# Designing a minibinder against a bacterial nucleotidyl transferase domain

A phenylalanine projects from a helix at the heart of this binding site, flanked by other nonpolar side chains and several acidic ones. It belongs to the target, a bacterial polymerase nucleotidyl transferase domain-containing protein. All structures and binding effects described here are computed rather than measured.

Target sequence: MNKAIIDEAAAVLKSVLTDEFGDGIELTMFGSAVRGTYDRESDIDILVLLPFEPTTNIEETIFGIAFDIELKYNIVFGLIVYSGRFWNSELAATMPLHRNIEREGARI

Starting 79-residue minibinder: MSVEERVRKFLKRYAKFRSESNAKKLLEEAKKDSELLKTGSLKFENKTVKYAEFENGKILARLSSKGRRLYYLIEPDDQ

Computed backbone of the complex, before any changes:
């Protein structure tokens, strides 16, 4: 259940999303899992950056893949999906979330 | 009643009262002493719902929308 399970589940998520959307996607773990403050009720927070603008269908596919992994590994992802273009924008840089991920995030 | 009909009925009645804060507890409760039977998806009020049916008769449903994910545990007697 611990860190080894978290790391394996995140790797599976990265692998499946890469197969679906190509090598241009980026996943970054953040939040309590990276800080070492994870408990059994914590989400595994992951930023998903796409090399294109997310559509509803793309988001649904991503969340569906995540749900299947959640069931298998007995974890819950907290996914946040943005385009790389938005994430690199001046507006995004003002977000507390952006500062936190840039400071403490761990690329998967 | 089909799993999908149970999910729609539950969400129609209860979707406005739940939050995502308990997702891990709901997942653990759904899986307790029970095996996954099947998963599926459906549309509810323009949102995608993923669901998992378990041998103990419980259904774990996730309602996804931009900015929020809401999990619901549907008991066998909520039919």
């Amino acid at each position: 259940m611990n860190k080894a399970i978290i790391d394996e589940a995140a790797a599976v998520l990265k692998s499946v999303l890469t197969d679906e959307f190509g090598d241009g996607i980026e996943l970054t773990m953040f939040g309590s899992a990276v800080r070492g403050t994870y408990d059994r009720e914590s989400d595994i927070d992951i930023l998903v950056l796409l090399p294109f603008e997310p559509t509803t269908n793309i988001e649904e596919t991503i969340f569906g893949i995540a749900f299947d992994i959640e069931l298998k590994y007995n974890i819950v992802f907290g996914l946040i999906v943005y385009s790389g273009r938005f994430w690199n924008s001046e507006l995004a840089a003002t977000m507390p979330l952006h500062r936190n991920i840039e400071r403490e995030g761990a690329r998967i | 009643m089909s799993v999908e009909e149970r999910v729609r009925k539950f969400l129609k009645r209860y979707a406005k009262f739940r939050s995502e804060s308990n997702a891990k507890k709901l997942l653990e409760e759904a899986k307790k002493d029970s095996e996954l039977l099947k998963t599926g998806s459906l549309k509810f009020e323009n949102k995608t719902v993923k669901y998992a049916e378990f041998e103990n008769g419980k259904i774990l449903a996730r309602l996804s929308s931009k900015g929020r994910r809401l999990y619901y545990l549907i008991e066998p007697d909520d039919q």

The binder's strands cover that phenylalanine, target Phe67, and its neighbors Phe63 and Leu71. The binder's second helix meets the target loops carrying Arg40, Glu41, Asn74 and Val76. Each variant is compared with the parent sequence, meaning the best design so far.

## 1. Leu36Trp/Lys43Leu

How is predicted binding affected by Leu36Trp/Lys43Leu?

Prediction: It isn't, really, and the parent sequence stays. In a binder loop, Leu36 only grazes target Leu71, whereas tryptophan rests against both Leu71 and Lys72. On the first strand, Lys43Leu removes a salt bridge to target Glu60, and elsewhere binder Arg69 leaves target Gly78. Gains and losses may cancel.

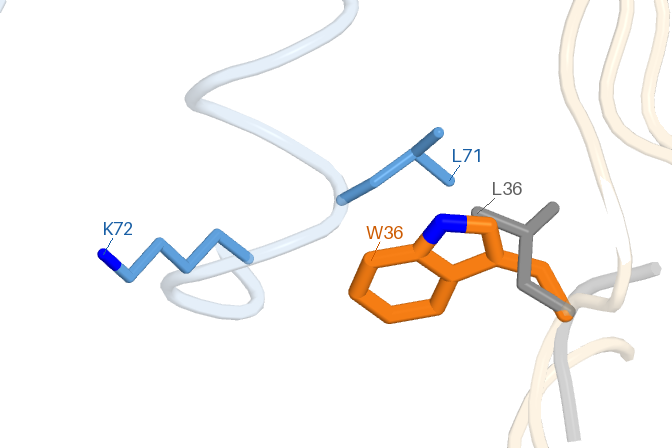
Leu36Trp, with the old side chain in gray, the new one in orange, and target Leu71 and Lys72 in blue. The close-ups each come from a single predicted structure, whose polar contacts are dashed; the discussion ignores those that don't recur across predictions.

## 2. Ser64Val/Arg69Ala

Should the Ser64Val/Arg69Ala variant be considered a downgrade from the parent sequence?

Prediction: No, an upgrade, and both substitutions are carried forward. On the binder's third strand, Val64 packs against target Phe63, which serine hardly reached. On the fourth, Ala69 still touches Phe63 but gives up arginine's contact with target Gly78 and its hydrogen bond to the Phe77 backbone. Compact nonpolar groups may suit the Phe63 ring, though neither substitution can be credited alone.

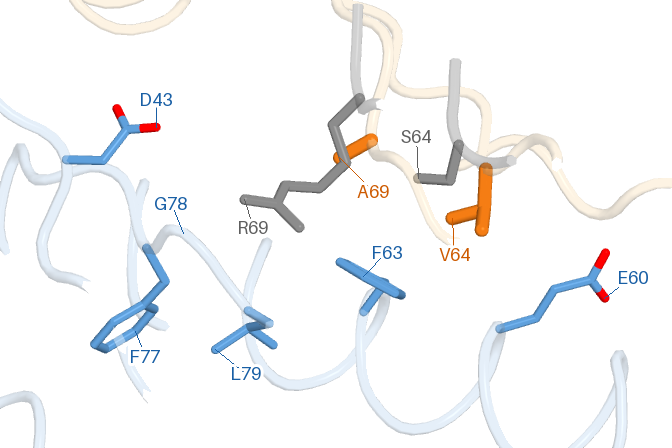
Ser64Val/Arg69Ala among target residues including Glu60, Phe63, Phe77 and Gly78.

## 3. Ala23Ile/Ala69Trp

Does Ala23Ile/Ala69Trp reduce predicted binding to the target?

Prediction: Yes, it reduces it sharply. In the parent sequence, Ala23 on the second helix touches target Val76, and Ala69 touches target Phe63. The variant cannot be placed reliably, so its contacts are unknown. One or both larger side chains may crowd a close fit.

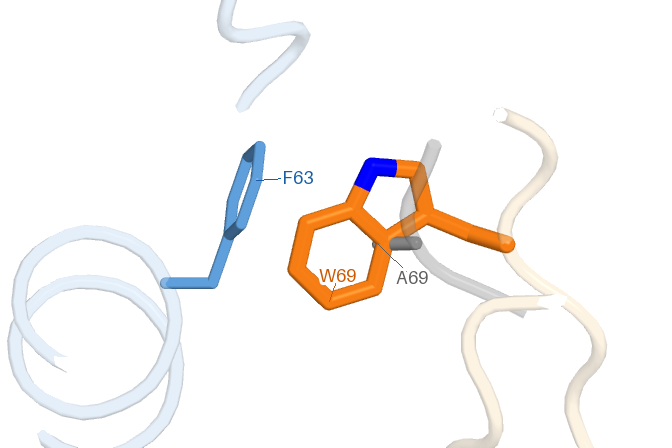
Ala69Trp beside target Phe63.

## 4. Lys31Arg/Phe54Leu

How does the Lys31Arg/Phe54Leu variant stack up against the parent sequence on modelled binding?

Prediction: Far behind it. Lys31, on the binder's second helix, normally hydrogen-bonds to the backbone of target Leu71, which binder Phe54 just brushes from the second strand. Although the substitutions preserve positive charge and nonpolar character respectively, no dependable complex emerges. The old contacts do not explain so large a drop.

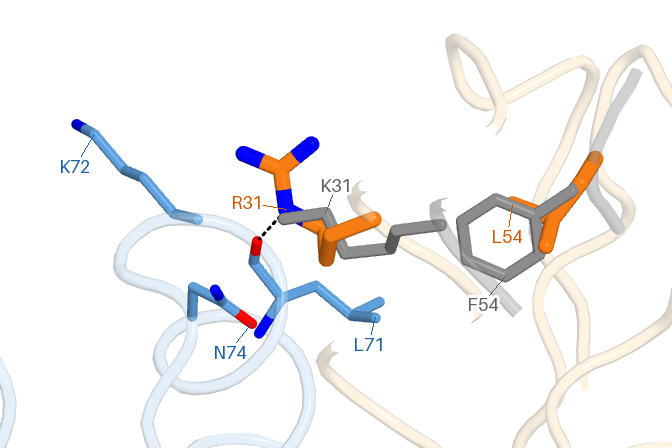
Lys31Arg/Phe54Leu near target Leu71, Lys72 and Asn74.

## 5. Lys24Arg/Lys47Tyr

How is computed binding affected by Lys24Arg/Lys47Tyr?

Prediction: Negatively. From the binder's second helix, Lys24 hydrogen-bonds to the backbones of target Arg40 and Asn74 and lies against Glu41, Asn74, Ile75 and Val76. Arginine keeps only the Asn74 bond and the Val76 contact, perhaps because its broad tip fits poorly between the loops. On the second strand, binder residue 47 scarcely reaches target Glu60 as either lysine or tyrosine.

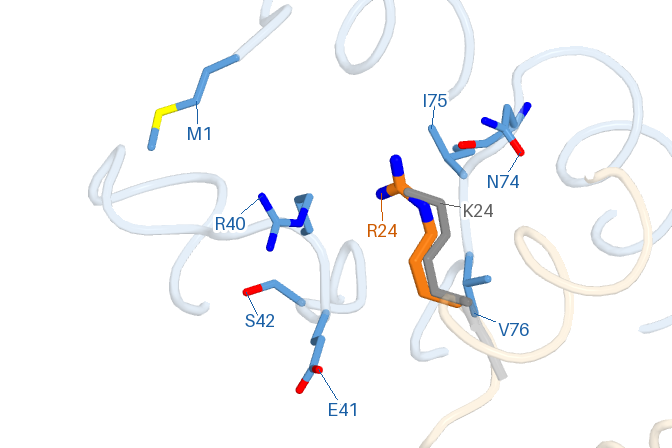
Lys24Arg among target residues including Arg40, Glu41, Asn74, Ile75 and Val76.

## 6. Lys47Arg/Gly67Leu

Is the Lys47Arg/Gly67Leu variant a downgrade from the parent sequence?

Prediction: Yes, a downgrade. Binder Arg47, like the lysine, only skims target Glu60. Gly67, in a binder loop, lightly touches target Glu59, Phe63 and Leu79, but leucine finds no lasting contact. Binder Arg62 and Ala69 both lose target Phe63, which may outweigh new links from binder Lys31 to target Asn74 and from binder Arg62 to target Glu70.

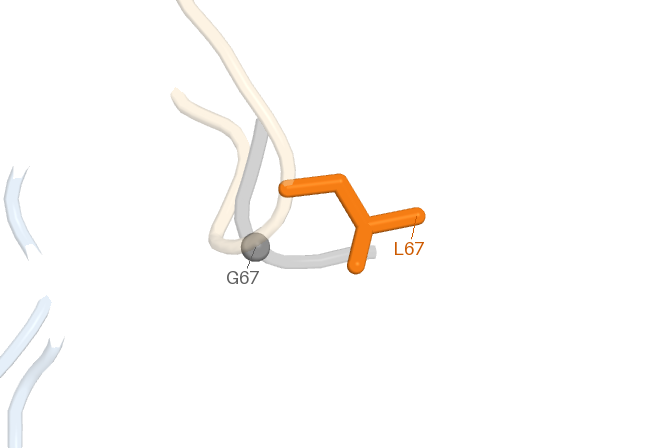
Gly67Leu, with the old binder laid onto the new pose and no target residue near enough to draw.

## 7. Lys50Phe/Phe54Trp

Is Lys50Phe/Phe54Trp expected to reduce binding?

Prediction: Yes, it reduces it. On the binder's second strand, Phe50 preserves lysine's packing against target Gly64 and Phe67 but cannot form its salt bridge with Asp68, a plausible cost. Binder Trp54 gains a fuller contact with target Leu71, yet binder Leu60 loses target Phe67. Several polar contacts also rearrange, leaving the cause uncertain.

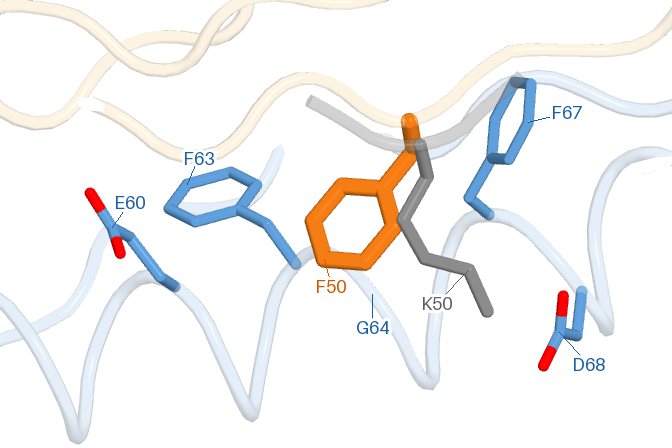
Lys50Phe with target Glu60, Phe63, Gly64, Phe67 and Asp68.

## 8. Lys47Phe/Ala69Leu

How does the Lys47Phe/Ala69Leu variant compare with the parent sequence on predicted binding?

Prediction: Far behind it, with no trustworthy bound arrangement. Binder Lys47 has little contact with target Glu60 to lose, whereas binder Ala69 sits directly on target Phe63. Leucine's branched bulk, like tryptophan's rigid ring, may fit badly where the original flexible arginine could bend aside. Lys47Phe could also contribute.

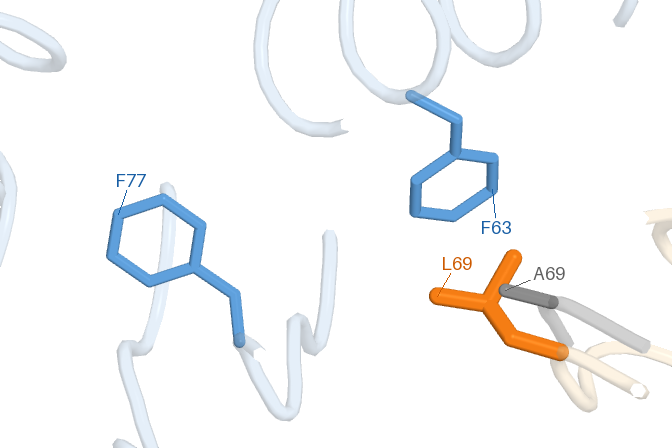
Ala69Leu beside target Phe63 and Phe77.

## 9. Glu28Gln/Tyr51Phe

How is modelled binding affected by Glu28Gln/Tyr51Phe?

Prediction: Hardly at all, and neither substitution is kept. On the binder's second helix, neutral Gln28 trades a salt bridge with target Arg40 for glancing contacts with Arg40 and Asn74. Binder Lys25 gains packing and a salt bridge with target Glu41, possibly compensating. On the second strand, either ring at position 51 only grazes target Phe67.

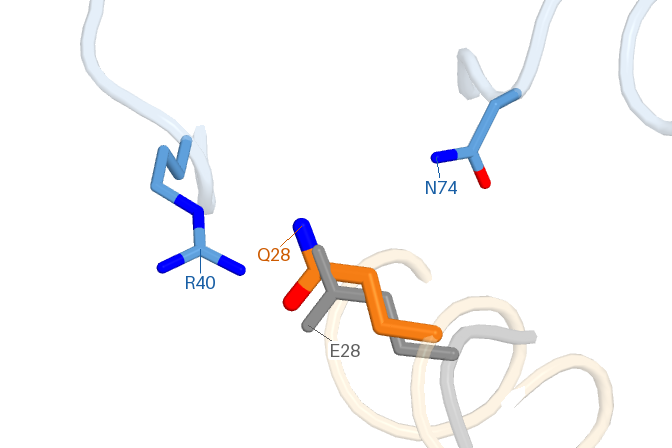
Glu28Gln near target Arg40 and Asn74.

## 10. Ala23Pro/Leu60Phe

Should the Ala23Pro/Leu60Phe variant count as a step down from the parent sequence?

Prediction: No, a step up, and it becomes the parent sequence. Binder Pro23 retains alanine's contact with target Val76. On the third strand, Leu60 meets only target Phe67, while phenylalanine reaches Leu71 as well. The broader ring may cover this nonpolar patch better, and proline may steady the helix's beginning, but their effects are not separated.

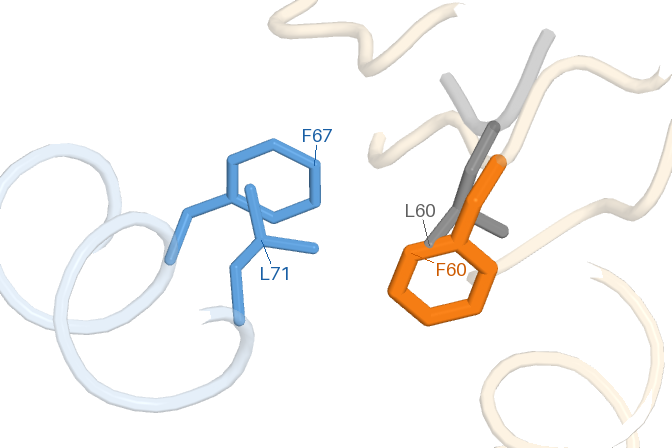
Leu60Phe with target Phe67 and Leu71.

## 11. Lys31Leu/Tyr71Val

Does Lys31Leu/Tyr71Val weaken computed binding?

Prediction: Yes, severely, and the variant has no convincing position on the target. Tyr71, on the binder's fourth strand, normally lies against target Phe67 and Val76 and hydrogen-bonds to Glu70. Valine lacks both the reach and the hydroxyl, while leucine cannot make binder Lys31's hydrogen bond to the target Leu71 backbone. Either loss could matter.

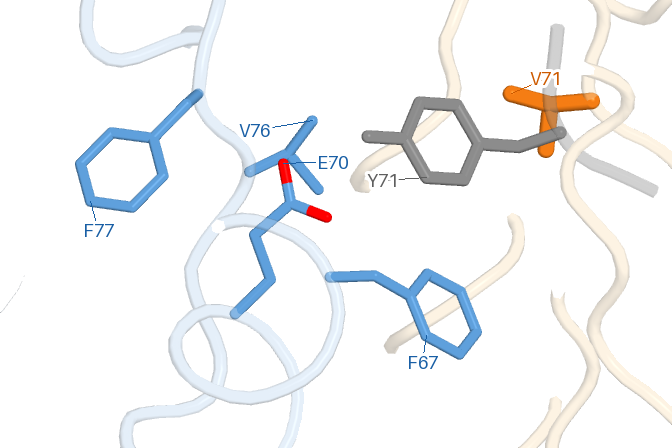
Tyr71Val with target Phe67, Glu70, Val76 and Phe77.

## 12. Pro23Glu/Gly67Val

Where does the Pro23Glu/Gly67Val variant stand against the parent sequence on expected binding?

Prediction: Far behind it. Binder Glu23 still touches target Val76 but brings a negative charge close to target Asp43, suggesting repulsion. In the binder loop, Val67 adds only faint contacts with target Glu59 and Leu79 to glycine's light touch on Phe63, and it may restrict the backbone.

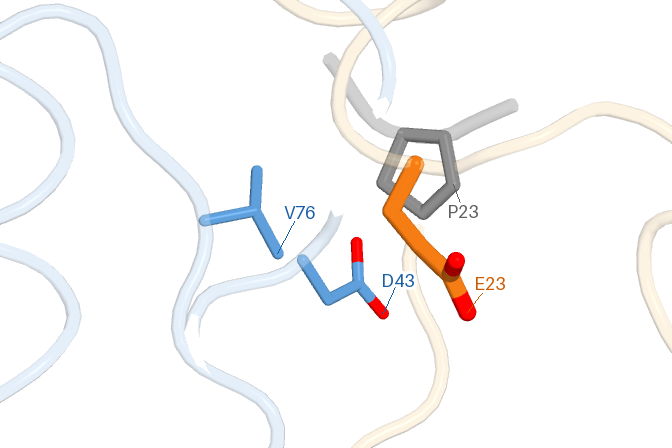
Pro23Glu near target Asp43 and Val76.

## 13. Glu28Lys/Tyr71Phe

How is predicted binding affected by Glu28Lys/Tyr71Phe?

Prediction: Very negatively. Binder Glu28 by now only brushes target Asn74, and lysine puts a positive charge near target Arg40. Binder Phe71 still covers target Phe67 and Val76 but, lacking a hydroxyl, loses the hydrogen bond to Glu70. Binder Asn22 also loses a bond to the target Glu41 backbone, and binder Lys24 its packing against target Asn74. Repulsion and lost bonds may both contribute.

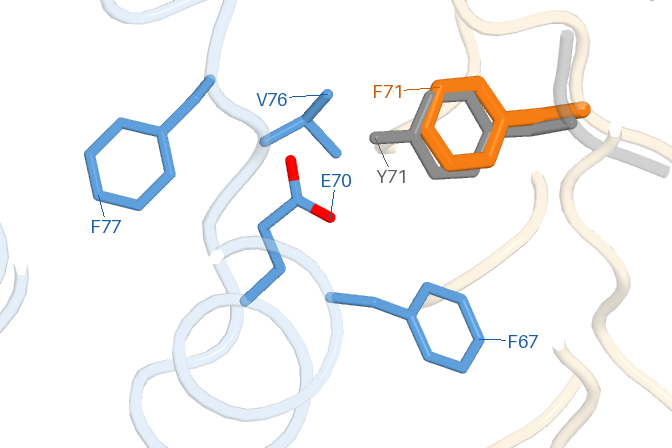
Tyr71Phe with target Phe67, Glu70, Val76 and Phe77.

## 14. Glu28Asn/Ser65Gln

Should the Glu28Asn/Ser65Gln variant be considered a downgrade from the parent sequence?

Prediction: No, an upgrade, and both substitutions are kept. Binder Asn28 exchanges glutamate's slight contact with target Asn74 for a hydrogen bond to the Arg40 backbone, which a short, neutral amide may suit. Position 65, on the third strand, has no persistent target contact before or after. Binder Lys50 gains a bond to the target Gly64 backbone, while binder Lys31 swaps its bond to target Leu71 for packing against Asn74. Neither substitution is tested alone.

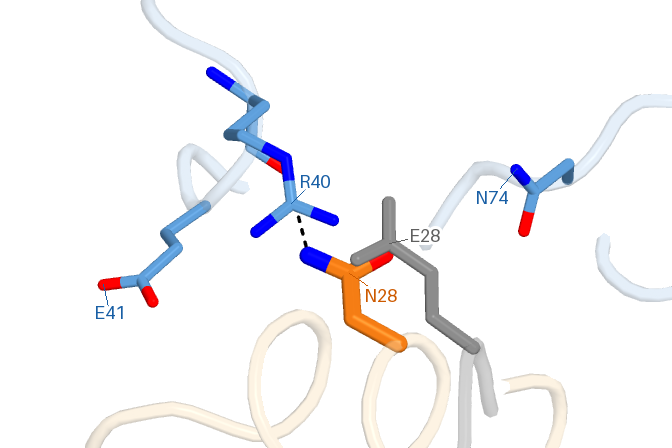
Glu28Asn near target Arg40, Glu41 and Asn74.

## 15. Leu27Asn/Tyr51Gln

Does Leu27Asn/Tyr51Gln reduce modelled binding?

Prediction: Yes, greatly, leaving no reliable complex to inspect. Leu27, on the binder's second helix, normally nestles against target Asn74 and Val76, and polar asparagine is probably a poor replacement there. Binder Tyr51 hardly meets target Phe67, but its ring may support the binder's own fold.

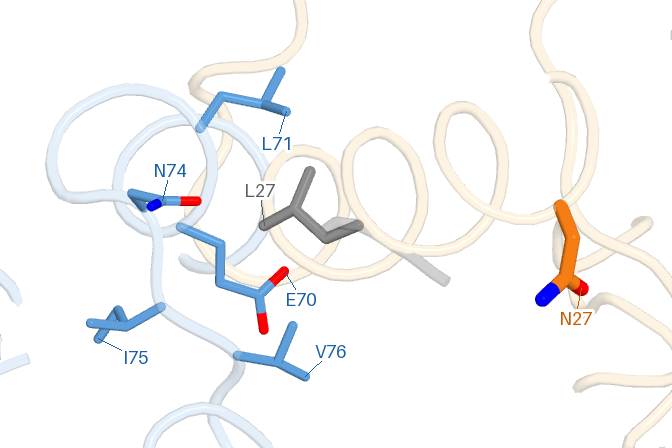
Leu27Asn, with the variant laid onto the earlier design's pose, near target Glu70, Leu71, Asn74, Ile75 and Val76.

## 16. Lys25Leu/Ala69Thr

How does the Lys25Leu/Ala69Thr variant stack up against the parent sequence on predicted binding?

Prediction: Far behind it. Leu25, on the binder's second helix, still touches target Glu41, though without a complementary charge, and binder Thr69 still touches target Phe63. Binder Lys50 loses its bond to the target Gly64 backbone, and binder Val64 its contact with target Glu60. Threonine's branch may shift the strands, but these modest changes do not fully explain the drop.

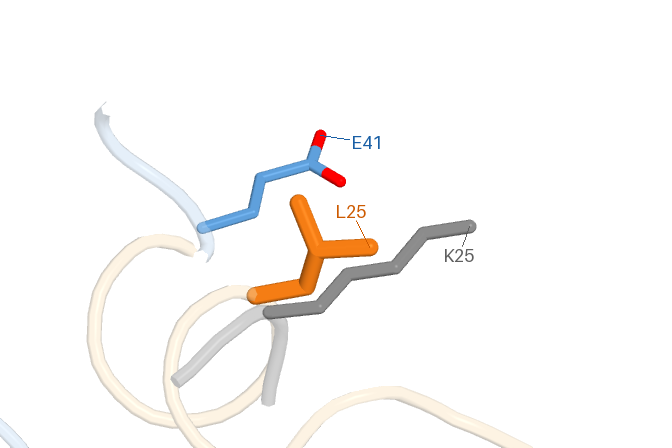
Lys25Leu beside target Glu41.

## What this target wants from a binder

The best design is variant 14, which carries Ala23Pro/Glu28Asn/Leu60Phe/Ser64Val/Ser65Gln/Arg69Ala. It has a confidently modelled interface and is predicted to bind far better than the starting design.

Final sequence: MSVEERVRKFLKRYAKFRSESNPKKLLNEAKKDSELLKTGSLKFENKTVKYAEFENGKIFARLVQKGRALYYLIEPDDQ

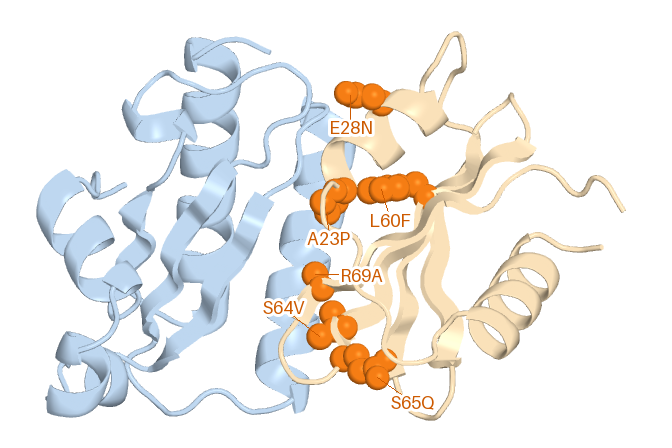
The whole final complex, with the target in pale blue, the binder in pale orange and side chains that differ from the start as orange spheres.

The predictions favor nonpolar cover for the target helix: binder Phe60 and Tyr71 on target Phe67, binder Ala52 on target Phe67 and Leu71, and compact binder Val64 and Ala69 on target Phe63. Binder Pro23 and Leu27 extend that cover to target Val76.

They also favor polar partners around this patch. Binder Lys24 and Asn28 bond to the target's loop backbones, and binder Arg62 to the backbone of target Phe63. Binder Thr48, Lys50 and Tyr71 offer a hydroxyl or positive charge to target Glu60, Asp68 and Glu70, respectively.

Because substitutions come in pairs, the cautions are inferences. The predictions disfavor branched or bulky rigid side chains at binder positions 23 and 69, a negative charge near target Asp43, and a positive one near target Arg40. They also argue for keeping the binder's Leu27, Phe54, Gly67, Tyr71 and lysines at 24, 25, 31, 47 and 50, since even conservative replacements at several of these accompany weaker predicted binding.